# Side chain by side chain: a minibinder for a thioesterase-like protein

Our target was a fluoroacetyl-CoA-specific thioesterase-like domain-containing protein from Actinomycetes.

Target sequence: MELPAGLTARVELTVTDADTAQTLGSGDVPVLGTPRVLALAEAATVLATTSRLPSGATTVGTSIQLTHLRPTPIGGTVVAVARLSTVDGKRLRFDVSVRDGEIEVATGTVERVLVDRHRFVTAALGESSAAEPA

Starting minibinder sequence: NLDDDEVDDYVLEAIFRAGGQFLKMTLDFPGTRREARAAGRRIGRQQLRSQDPGAEVSLELNIILASEVAQ

Every structure and binding outcome here was predicted by computation, not measured.

## p.Phe22Asn + p.Lys24Tyr + p.Asp28Leu

Let's begin on the binder's second strand. Phe22 and Lys24 made backbone hydrogen bonds with the target's Thr14 and Glu12, respectively, and Phe22 also leaned on Thr14. Asp28 only grazed target Thr8 and Ser51.

With these three changes, predicted affinity fell sharply, and the starting design remained our baseline. The mutant could not be placed reliably on the target. Strand pairing may have suffered, but we could not single out one change.

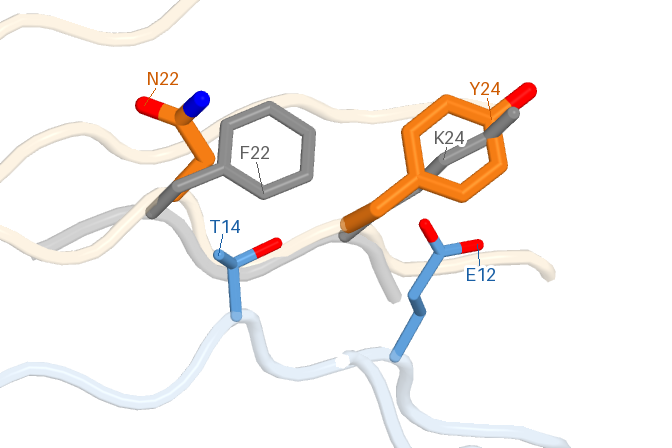
Binder p.Lys24Tyr and p.Phe22Asn, laid onto the earlier pose near target Glu12 and Thr14, with old side chains gray, new ones orange and target residues blue. The close-ups each come from a single predicted structure, whose polar contacts are dashed; the text follows the consensus of the predictions, so the two can differ.

## p.Phe22Arg + p.Met25His + p.Ala39Ile

In the baseline, Phe22 paired with target Thr14, Met25 rested against target Val11 and Leu47, and Ala39, in the binder's first helix, brushed target Thr50.

Within the binder, these changes did not appreciably alter computed affinity, and none was kept. His25 held the methionine's contacts, while Arg22 barely reached the target strand. Ile39 settled against target Thr50 and Ser51, binder Leu27 left Thr50, and binder Gly20 gained a hydrogen bond to target Thr16. Perhaps gains and losses cancelled.

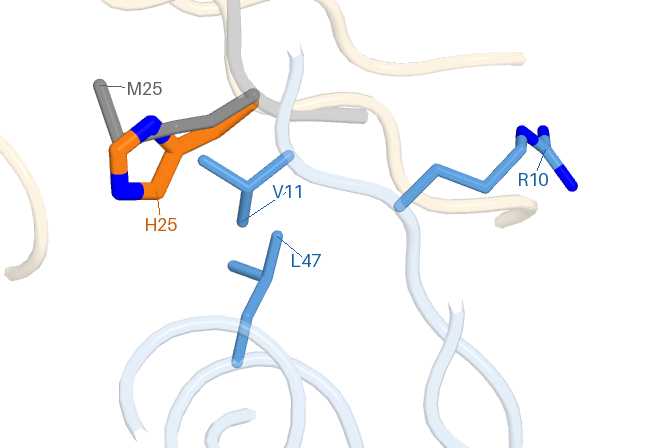
Binder p.Met25His beside target Arg10, Val11 and Leu47.

## p.Leu27Tyr + p.Arg42Tyr

The binder's Leu27 sat between Ala9 on the target's strand and Leu47 and Thr50 on its helix. Binder Arg42, in the first helix, just reached Thr50.

This mutant's affinity was estimated to be far lower than the baseline's, and no dependable complex emerged. Tyrosine may have been too large and polar for the leucine's niche, although the loss of Arg42 could also have mattered.

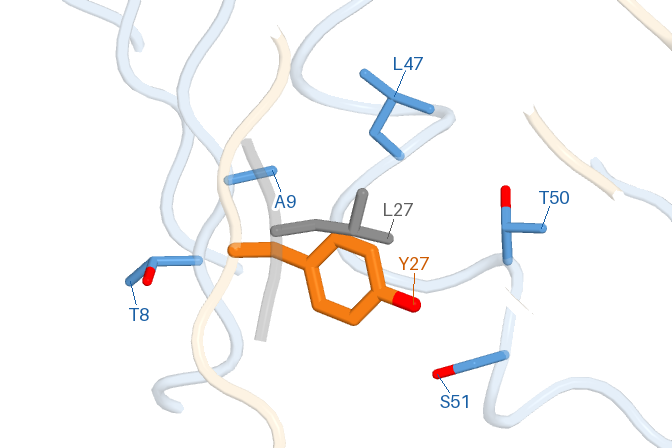
Binder p.Leu27Tyr among target Ala9, Leu47 and Thr50.

## p.Met25Phe

Now for a single change. The binder's Met25 bridged two nonpolar target residues, Val11 on the strand and Leu47 on the helix.

The binder with p.Met25Phe was predicted to underperform the baseline, so methionine stayed. Its placement was uncertain, leaving no contacts to explain the result. Phenylalanine preserved the hydrophobic character, but in this sequence that was apparently not enough.

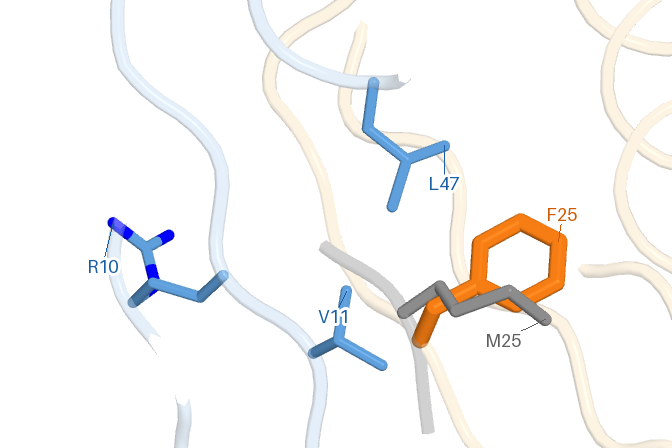
Binder p.Met25Phe with target Arg10, Val11 and Leu47.

## p.Leu23Glu + p.Asp52Pro + p.Ala66Glu

Of these binder residues, only Leu23 had a steady partner, the target's Leu13. Asp52 lay in a loop and Ala66 in the second helix.

Here's what the trio did to this binder: it left modelled affinity about the same, and the baseline stood. Glu23 touched target Val11 and formed a salt bridge with target Arg36. Binder Arg42 bonded to the target backbone at Thr50 and Leu53, while binder Leu27 and Phe29 slipped off Thr50 and Ser51. New polar contacts plausibly offset the lost packing.

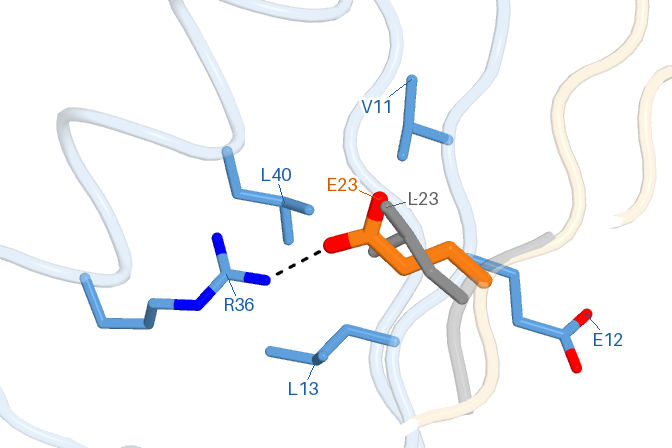
Binder p.Leu23Glu near target Val11, Leu13 and Arg36.

## p.Lys24Thr + p.Leu27Tyr + p.Phe29Tyr

All three changes lay on the binder's second strand. Lys24 paired with target Glu12, Leu27 nestled among target Ala9, Leu47 and Thr50, and Phe29 lay against target Ser51.

Had the binder taken on this set, the expected result would have been a large loss of binding. The mutant had no convincing docked position. Both mutants carrying Tyr27 had now fared badly, which made crowding there a suspect, though neither isolated it.

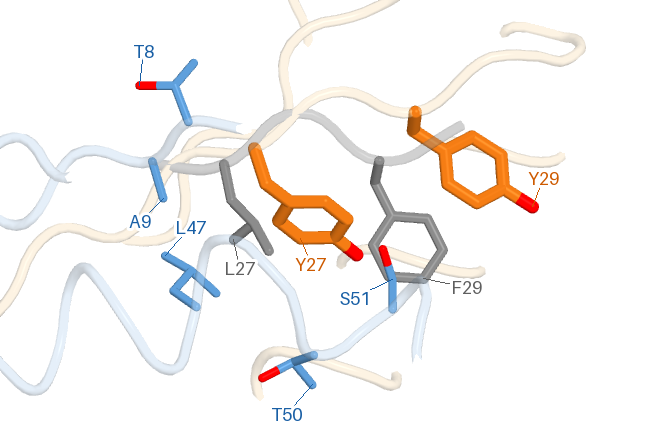
Binder p.Leu27Tyr and p.Phe29Tyr by target Ala9, Leu47, Thr50 and Ser51.

## p.Gln21Ile + p.Phe22Ser + p.Asp28Leu

The binder's Gln21 lightly touched target Leu13, Thr16 and Asp19. Its neighbour Phe22 paired with and covered target Thr14, and Asp28 skimmed target Thr8 and Ser51.

With these changes, computed affinity dropped steeply, and the binding arrangement became unclear. Like the first mutant, this one combined a small polar residue at 22 with leucine at 28. Since Arg22 had been tolerated in other company, losing the ring was probably not the whole story.

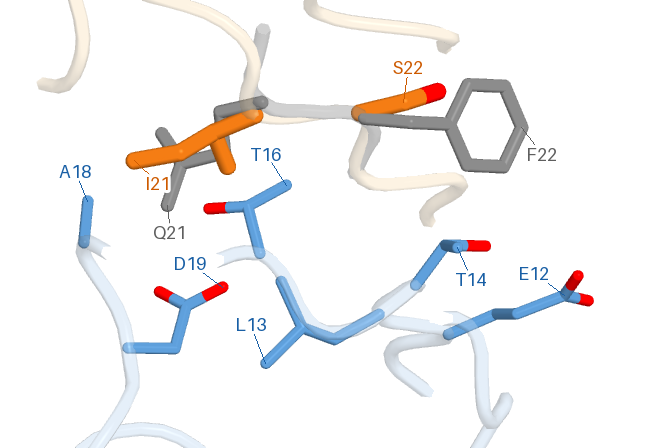
Binder p.Phe22Ser and p.Gln21Ile, overlaid on the earlier pose beside target Leu13, Thr14, Thr16 and Asp19.

## p.Thr26Ile

Midway along the binder's second strand, Thr26 shared backbone hydrogen bonding with the target's Arg10 and also pressed against it.

Within the binder, p.Thr26Ile increased predicted affinity, and this mutant became the baseline. Ile26 retained the threonine's contacts. Elsewhere, binder Gly20 bonded to target Thr16 and binder Arg42 to the backbone of target Thr50 and Leu53, though binder Leu27 and Phe29 lost touch with Thr50 and Ser51. Isoleucine shares threonine's strand-friendly branching, and its larger nonpolar surface probably suited the hydrocarbon stem of Arg10.

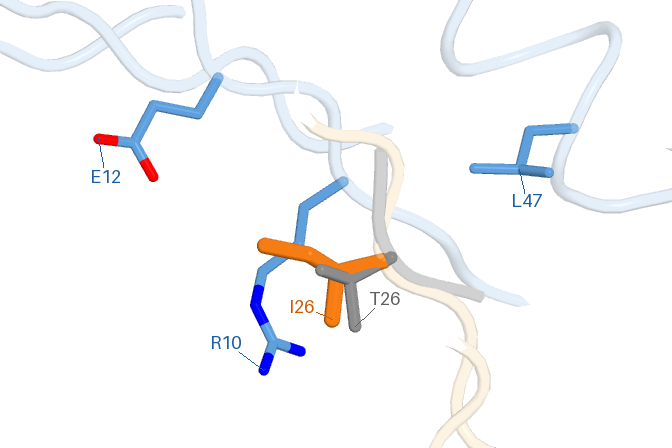
Binder p.Thr26Ile with target Arg10, Glu12 and Leu47.

## p.Arg49Trp

Let's turn to the binder's first helix, where Arg49 lay against the target's Arg117, bringing two positive charges close together.

The p.Arg49Trp mutant's affinity was estimated to be far below that of the baseline. No trustworthy pose remained. Removing an apparent repulsion had not helped, perhaps because arginines can stack despite their charge, or because the bulky indole did not fit.

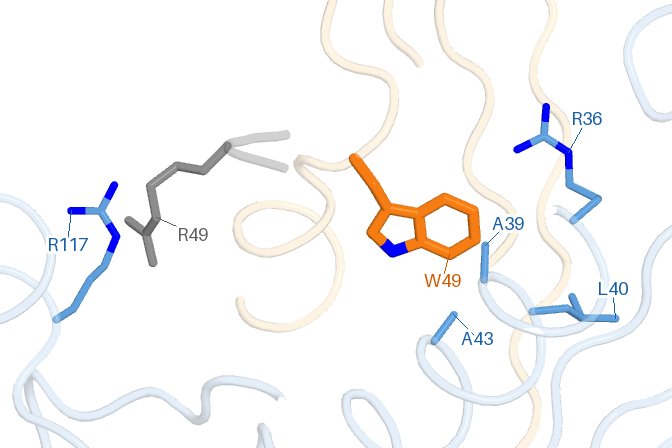
Binder p.Arg49Trp, superimposed on the earlier pose near target Arg36, Leu40, Ala43 and Arg117.

## p.Lys24Phe

In this baseline, the binder's Lys24 both paired with the backbone of target Glu12 and lay alongside that residue.

The binder with p.Lys24Phe badly underperformed the baseline in the prediction and found no clear seat on the target. An aromatic ring was probably a poor substitute for a positive charge beside glutamate. That reading also fitted the earlier Tyr24 and Thr24 mutants, although both had carried other changes.

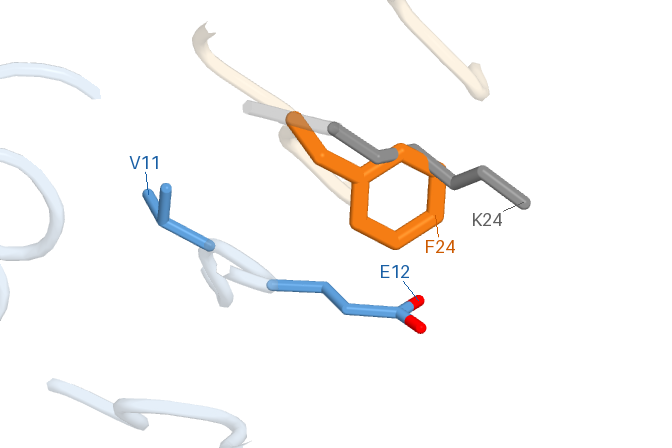
Binder p.Lys24Phe, laid onto the earlier pose by target Val11 and Glu12.

## p.Met25Phe + p.Asp52Pro

Two familiar changes met here. Binder Met25 still touched target Val11 and Leu47, and the binder's loop residue Asp52 had no lasting target contact.

Here's what the pair did: it raised predicted affinity, and both changes entered the baseline. Phe25 covered the same hydrophobic patch. Binder Phe22 gained packing against target Thr14, while binder Leu23 left Val11 and Arg42 lost its bonds to the target backbone.

Remember that Phe25 alone had fared worse in the starting sequence. Pro52 may have stiffened its loop, or Ile26 may have steadied the strand enough to accommodate the ring. The contacts did not settle it.

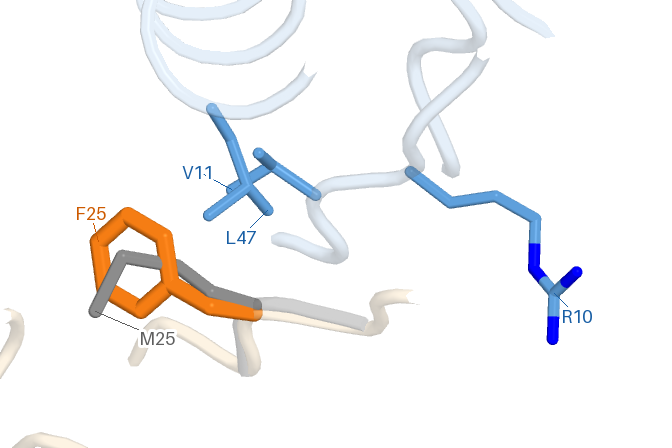
Binder p.Met25Phe next to target Arg10, Val11 and Leu47.

## p.Ile26Ser

Back on the strand, the binder's Ile26 paired with the backbone of target Arg10 and rested against that residue.

Had the binder adopted p.Ile26Ser, the result would have been a predicted loss of binding. Ser26 kept the pairing but traded packing for a hydrogen bond to Arg10. Binder Asp28 engaged target Thr8 and Arg10, and binder Pro30 bonded to target Arg52. At the strand's other end, however, binder Gly20 and Phe22 released target Thr16 and Thr14. The new polar contacts apparently could not replace what isoleucine had supported.

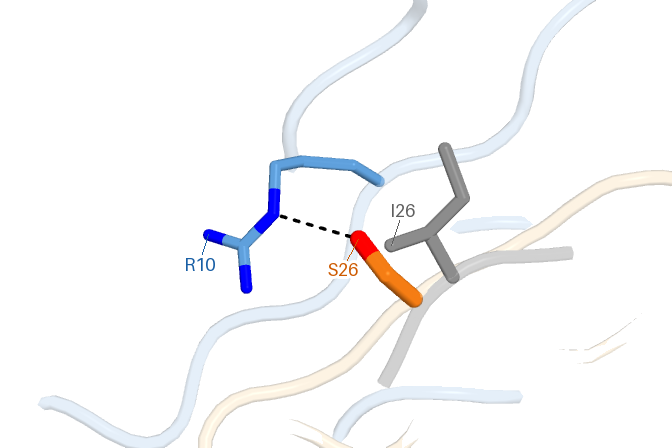
Binder p.Ile26Ser beside target Arg10.

## p.Gly20Met

Gly20, in the loop leading into the binder's second strand, used its backbone to hydrogen-bond with target Thr16.

With p.Gly20Met, modelled affinity fell a long way, and the mutant could not be positioned with confidence. Glycine allows backbone angles that other residues resist, so methionine may have distorted the loop or simply lacked room.

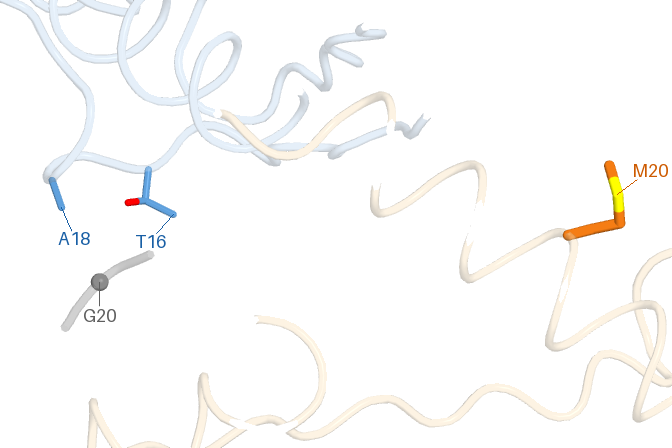
Binder p.Gly20Met, overlaid on the earlier pose near target Thr16 and Ala18.

## p.Gln47Ile

Gln47 sat in the binder's first helix and made no consistent contact with the target.

Within the binder, p.Gln47Ile increased computed affinity and was carried forward. Ile47 had no steady partner either, but binder Gln46 now met target Val46, and binder Arg42 regained its bonds to the backbone of target Thr50 and Leu53. The benefit was presumably indirect, perhaps through a better-seated helix.

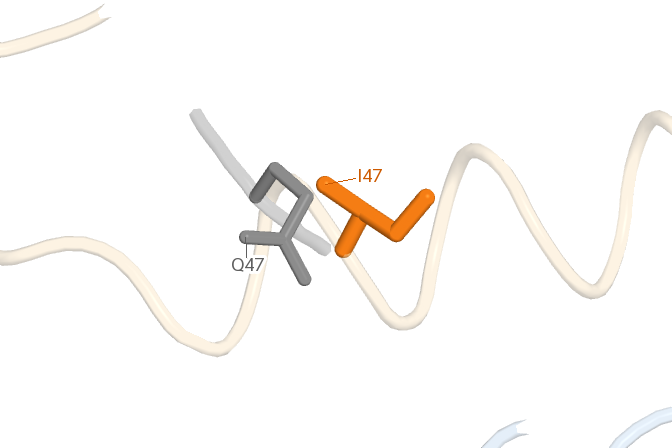
Binder p.Gln47Ile, with no target residue near enough to draw.

## p.Asp3Ser + p.Lys24Arg + p.Ser58Arg

The binder's Lys24 paired with the backbone of target Glu12. Neither Asp3, in a binder loop, nor Ser58, on its third strand, touched the target steadily.

This mutant's affinity was estimated to be higher than the baseline's, and all three changes were kept. Arg24 preserved the pairing and added packing and a salt bridge with Glu12, while binder Gln21 gained a hydrogen bond to target Arg36. Arginine's reach offered a plausible explanation, but its contribution was not separated from the other two.

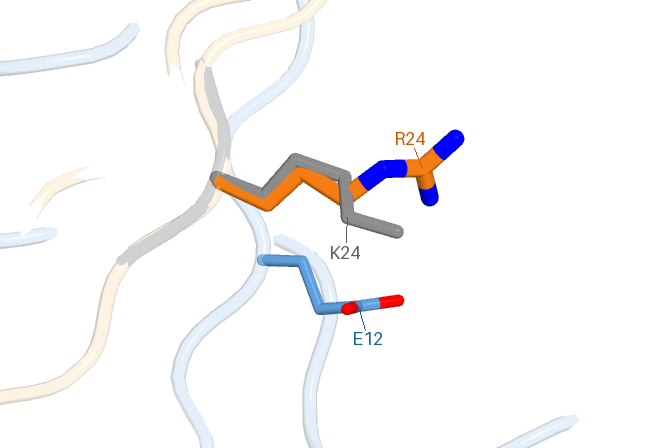
Binder p.Lys24Arg beside target Glu12.

## p.Arg24Lys + p.Phe25His + p.Leu27Val

Along the binder's strand, Arg24 formed that salt bridge with target Glu12, Phe25 covered target Val11 and Leu47, and Leu27 touched target Ala9 and Leu47.

The binder with these changes was expected to underperform the baseline. His25 and Val27 kept the same partners, but Lys24 retained only backbone pairing. Binder Gln21 and Asp28 lost their links to target Arg36 and Arg10, although binder Ile43 picked up target Thr50. Weaker charge pairing and a less hydrophobic surface could both have contributed.

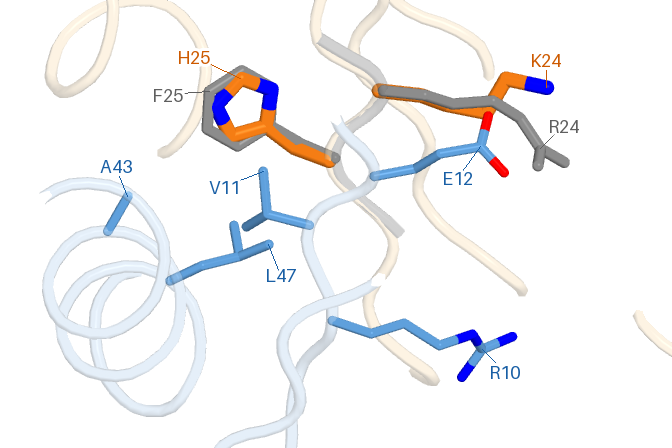
Binder p.Phe25His and p.Arg24Lys near target Val11, Glu12 and Leu47.

## p.Leu27Ser

Here the binder's Leu27, tucked against target Ala9 and Leu47, was changed on its own.

Here's what p.Leu27Ser did: it lowered predicted affinity. Ser27 merely grazed target Thr8, and binder Gln21 lost its bond to target Arg36. Serine was probably too small and polar to fill the space. Together with the tyrosine and valine mutants, this suggested a niche of roughly leucine's size.

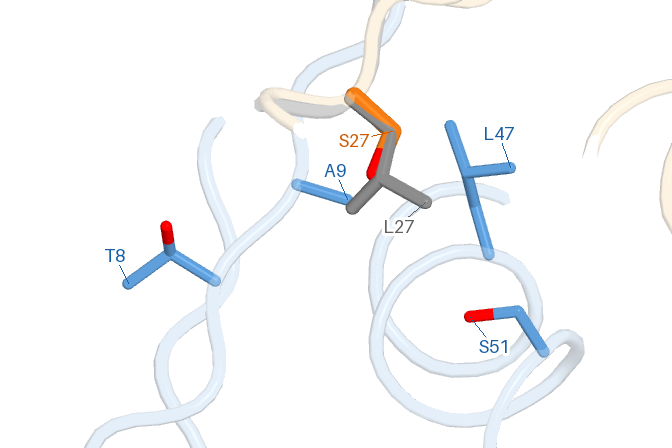
Binder p.Leu27Ser among target Thr8, Ala9, Leu47 and Ser51.

## p.Ile26Ala + p.Arg49Lys

This pair spanned the binder's strand and helix. Ile26 paired with and leaned on target Arg10, while Arg49 lay against target Arg117.

Had the binder taken on both changes, the computed result would have been a severe loss of binding. There was no reliable complex to inspect. Alanine, like serine, probably offered Arg10 too little surface, and lysine lacks arginine's flat head group, but we could not apportion the loss.

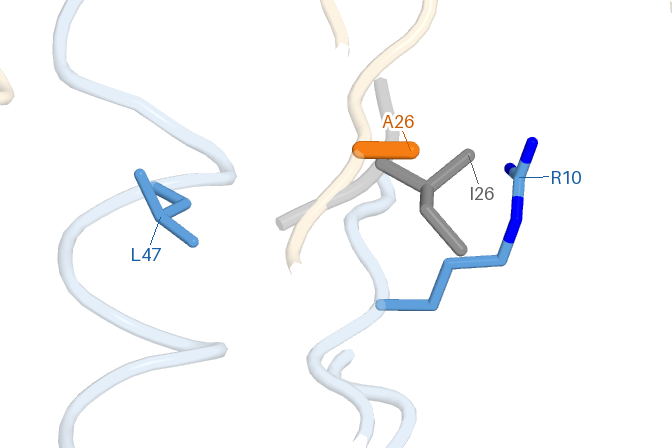
Binder p.Ile26Ala with target Arg10 and Leu47.

## p.Arg49Phe

The binder's Arg49 still rested against the like-charged target Arg117, and this change put a neutral ring in its place.

With p.Arg49Phe, predicted affinity fell, and the baseline held. Phe49 made no stable contact with the target. Taken with the tryptophan and lysine mutants, this suggested that contact between the arginines was worth more than their repulsion cost.

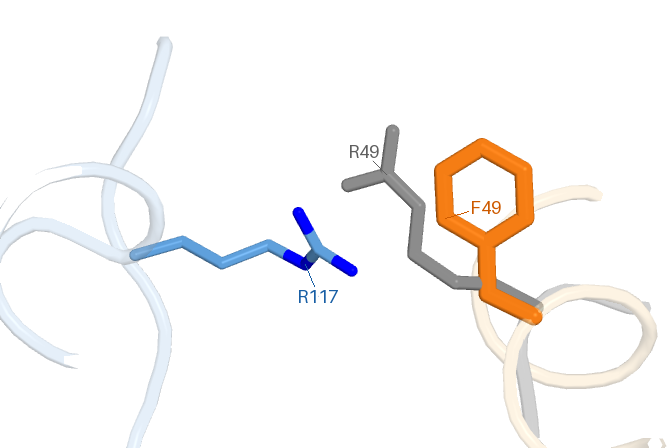
Binder p.Arg49Phe near target Arg117.

## The best design and what the target favored

The best design came from the p.Asp3Ser + p.Lys24Arg + p.Ser58Arg mutant, which also inherited p.Met25Phe + p.Thr26Ile + p.Gln47Ile + p.Asp52Pro. It was predicted to bind far better than the start, with a confidently modelled interface.

Final sequence: NLSDDEVDDYVLEAIFRAGGQFLRFILDFPGTRREARAAGRRIGRQILRSQPPGAEVRLELNIILASEVAQ

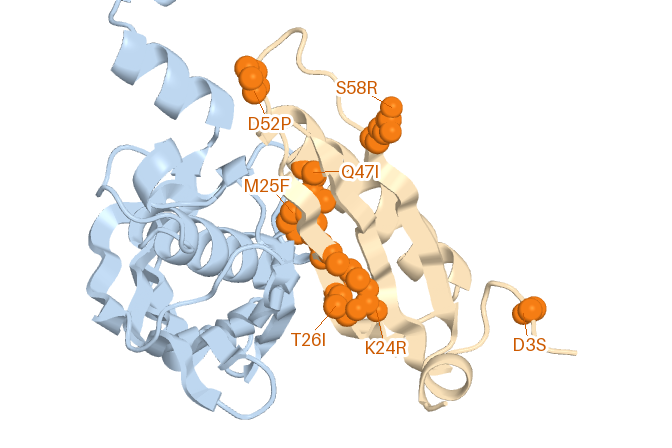
The whole final complex, with the target pale blue, the binder pale orange and side chains that differ from the start as orange spheres.

So what did the predictions favor? At the centre was a binder strand whose positions 22, 24 and 26 paired with the backbone of target Thr14, Glu12 and Arg10. The best version had phenylalanine at 22, a long positive side chain at 24 and a branched hydrophobic one at 26. Between them, the binder's nonpolar Leu23, Phe25 and Leu27 covered target Ala9, Val11, Leu13 and Leu47, though the ring at 25 depended on its context.

Around that core, binder Gly20, Gln21 and Asp28 made polar contacts with target Thr16, Arg36 and Arg10, respectively. From the binder's helix, Arg42 bonded to the target backbone at Thr50, Leu53 and Pro54, Ile43 met target Leu47, Gln46 met target Val46 and Thr50, and Arg49 lay against target Arg117. Binder Ile47 seemed to help indirectly.

The predictions argued against an aromatic ring at binder position 24 or 49, a small side chain at 26 or 27, and bulk at 20. Less certainly, they disfavored tyrosine at 27 and leucine at 28. They also favored keeping Arg49 despite its like-charged neighbour, a reminder to ask what a residue contributes before removing an apparent flaw.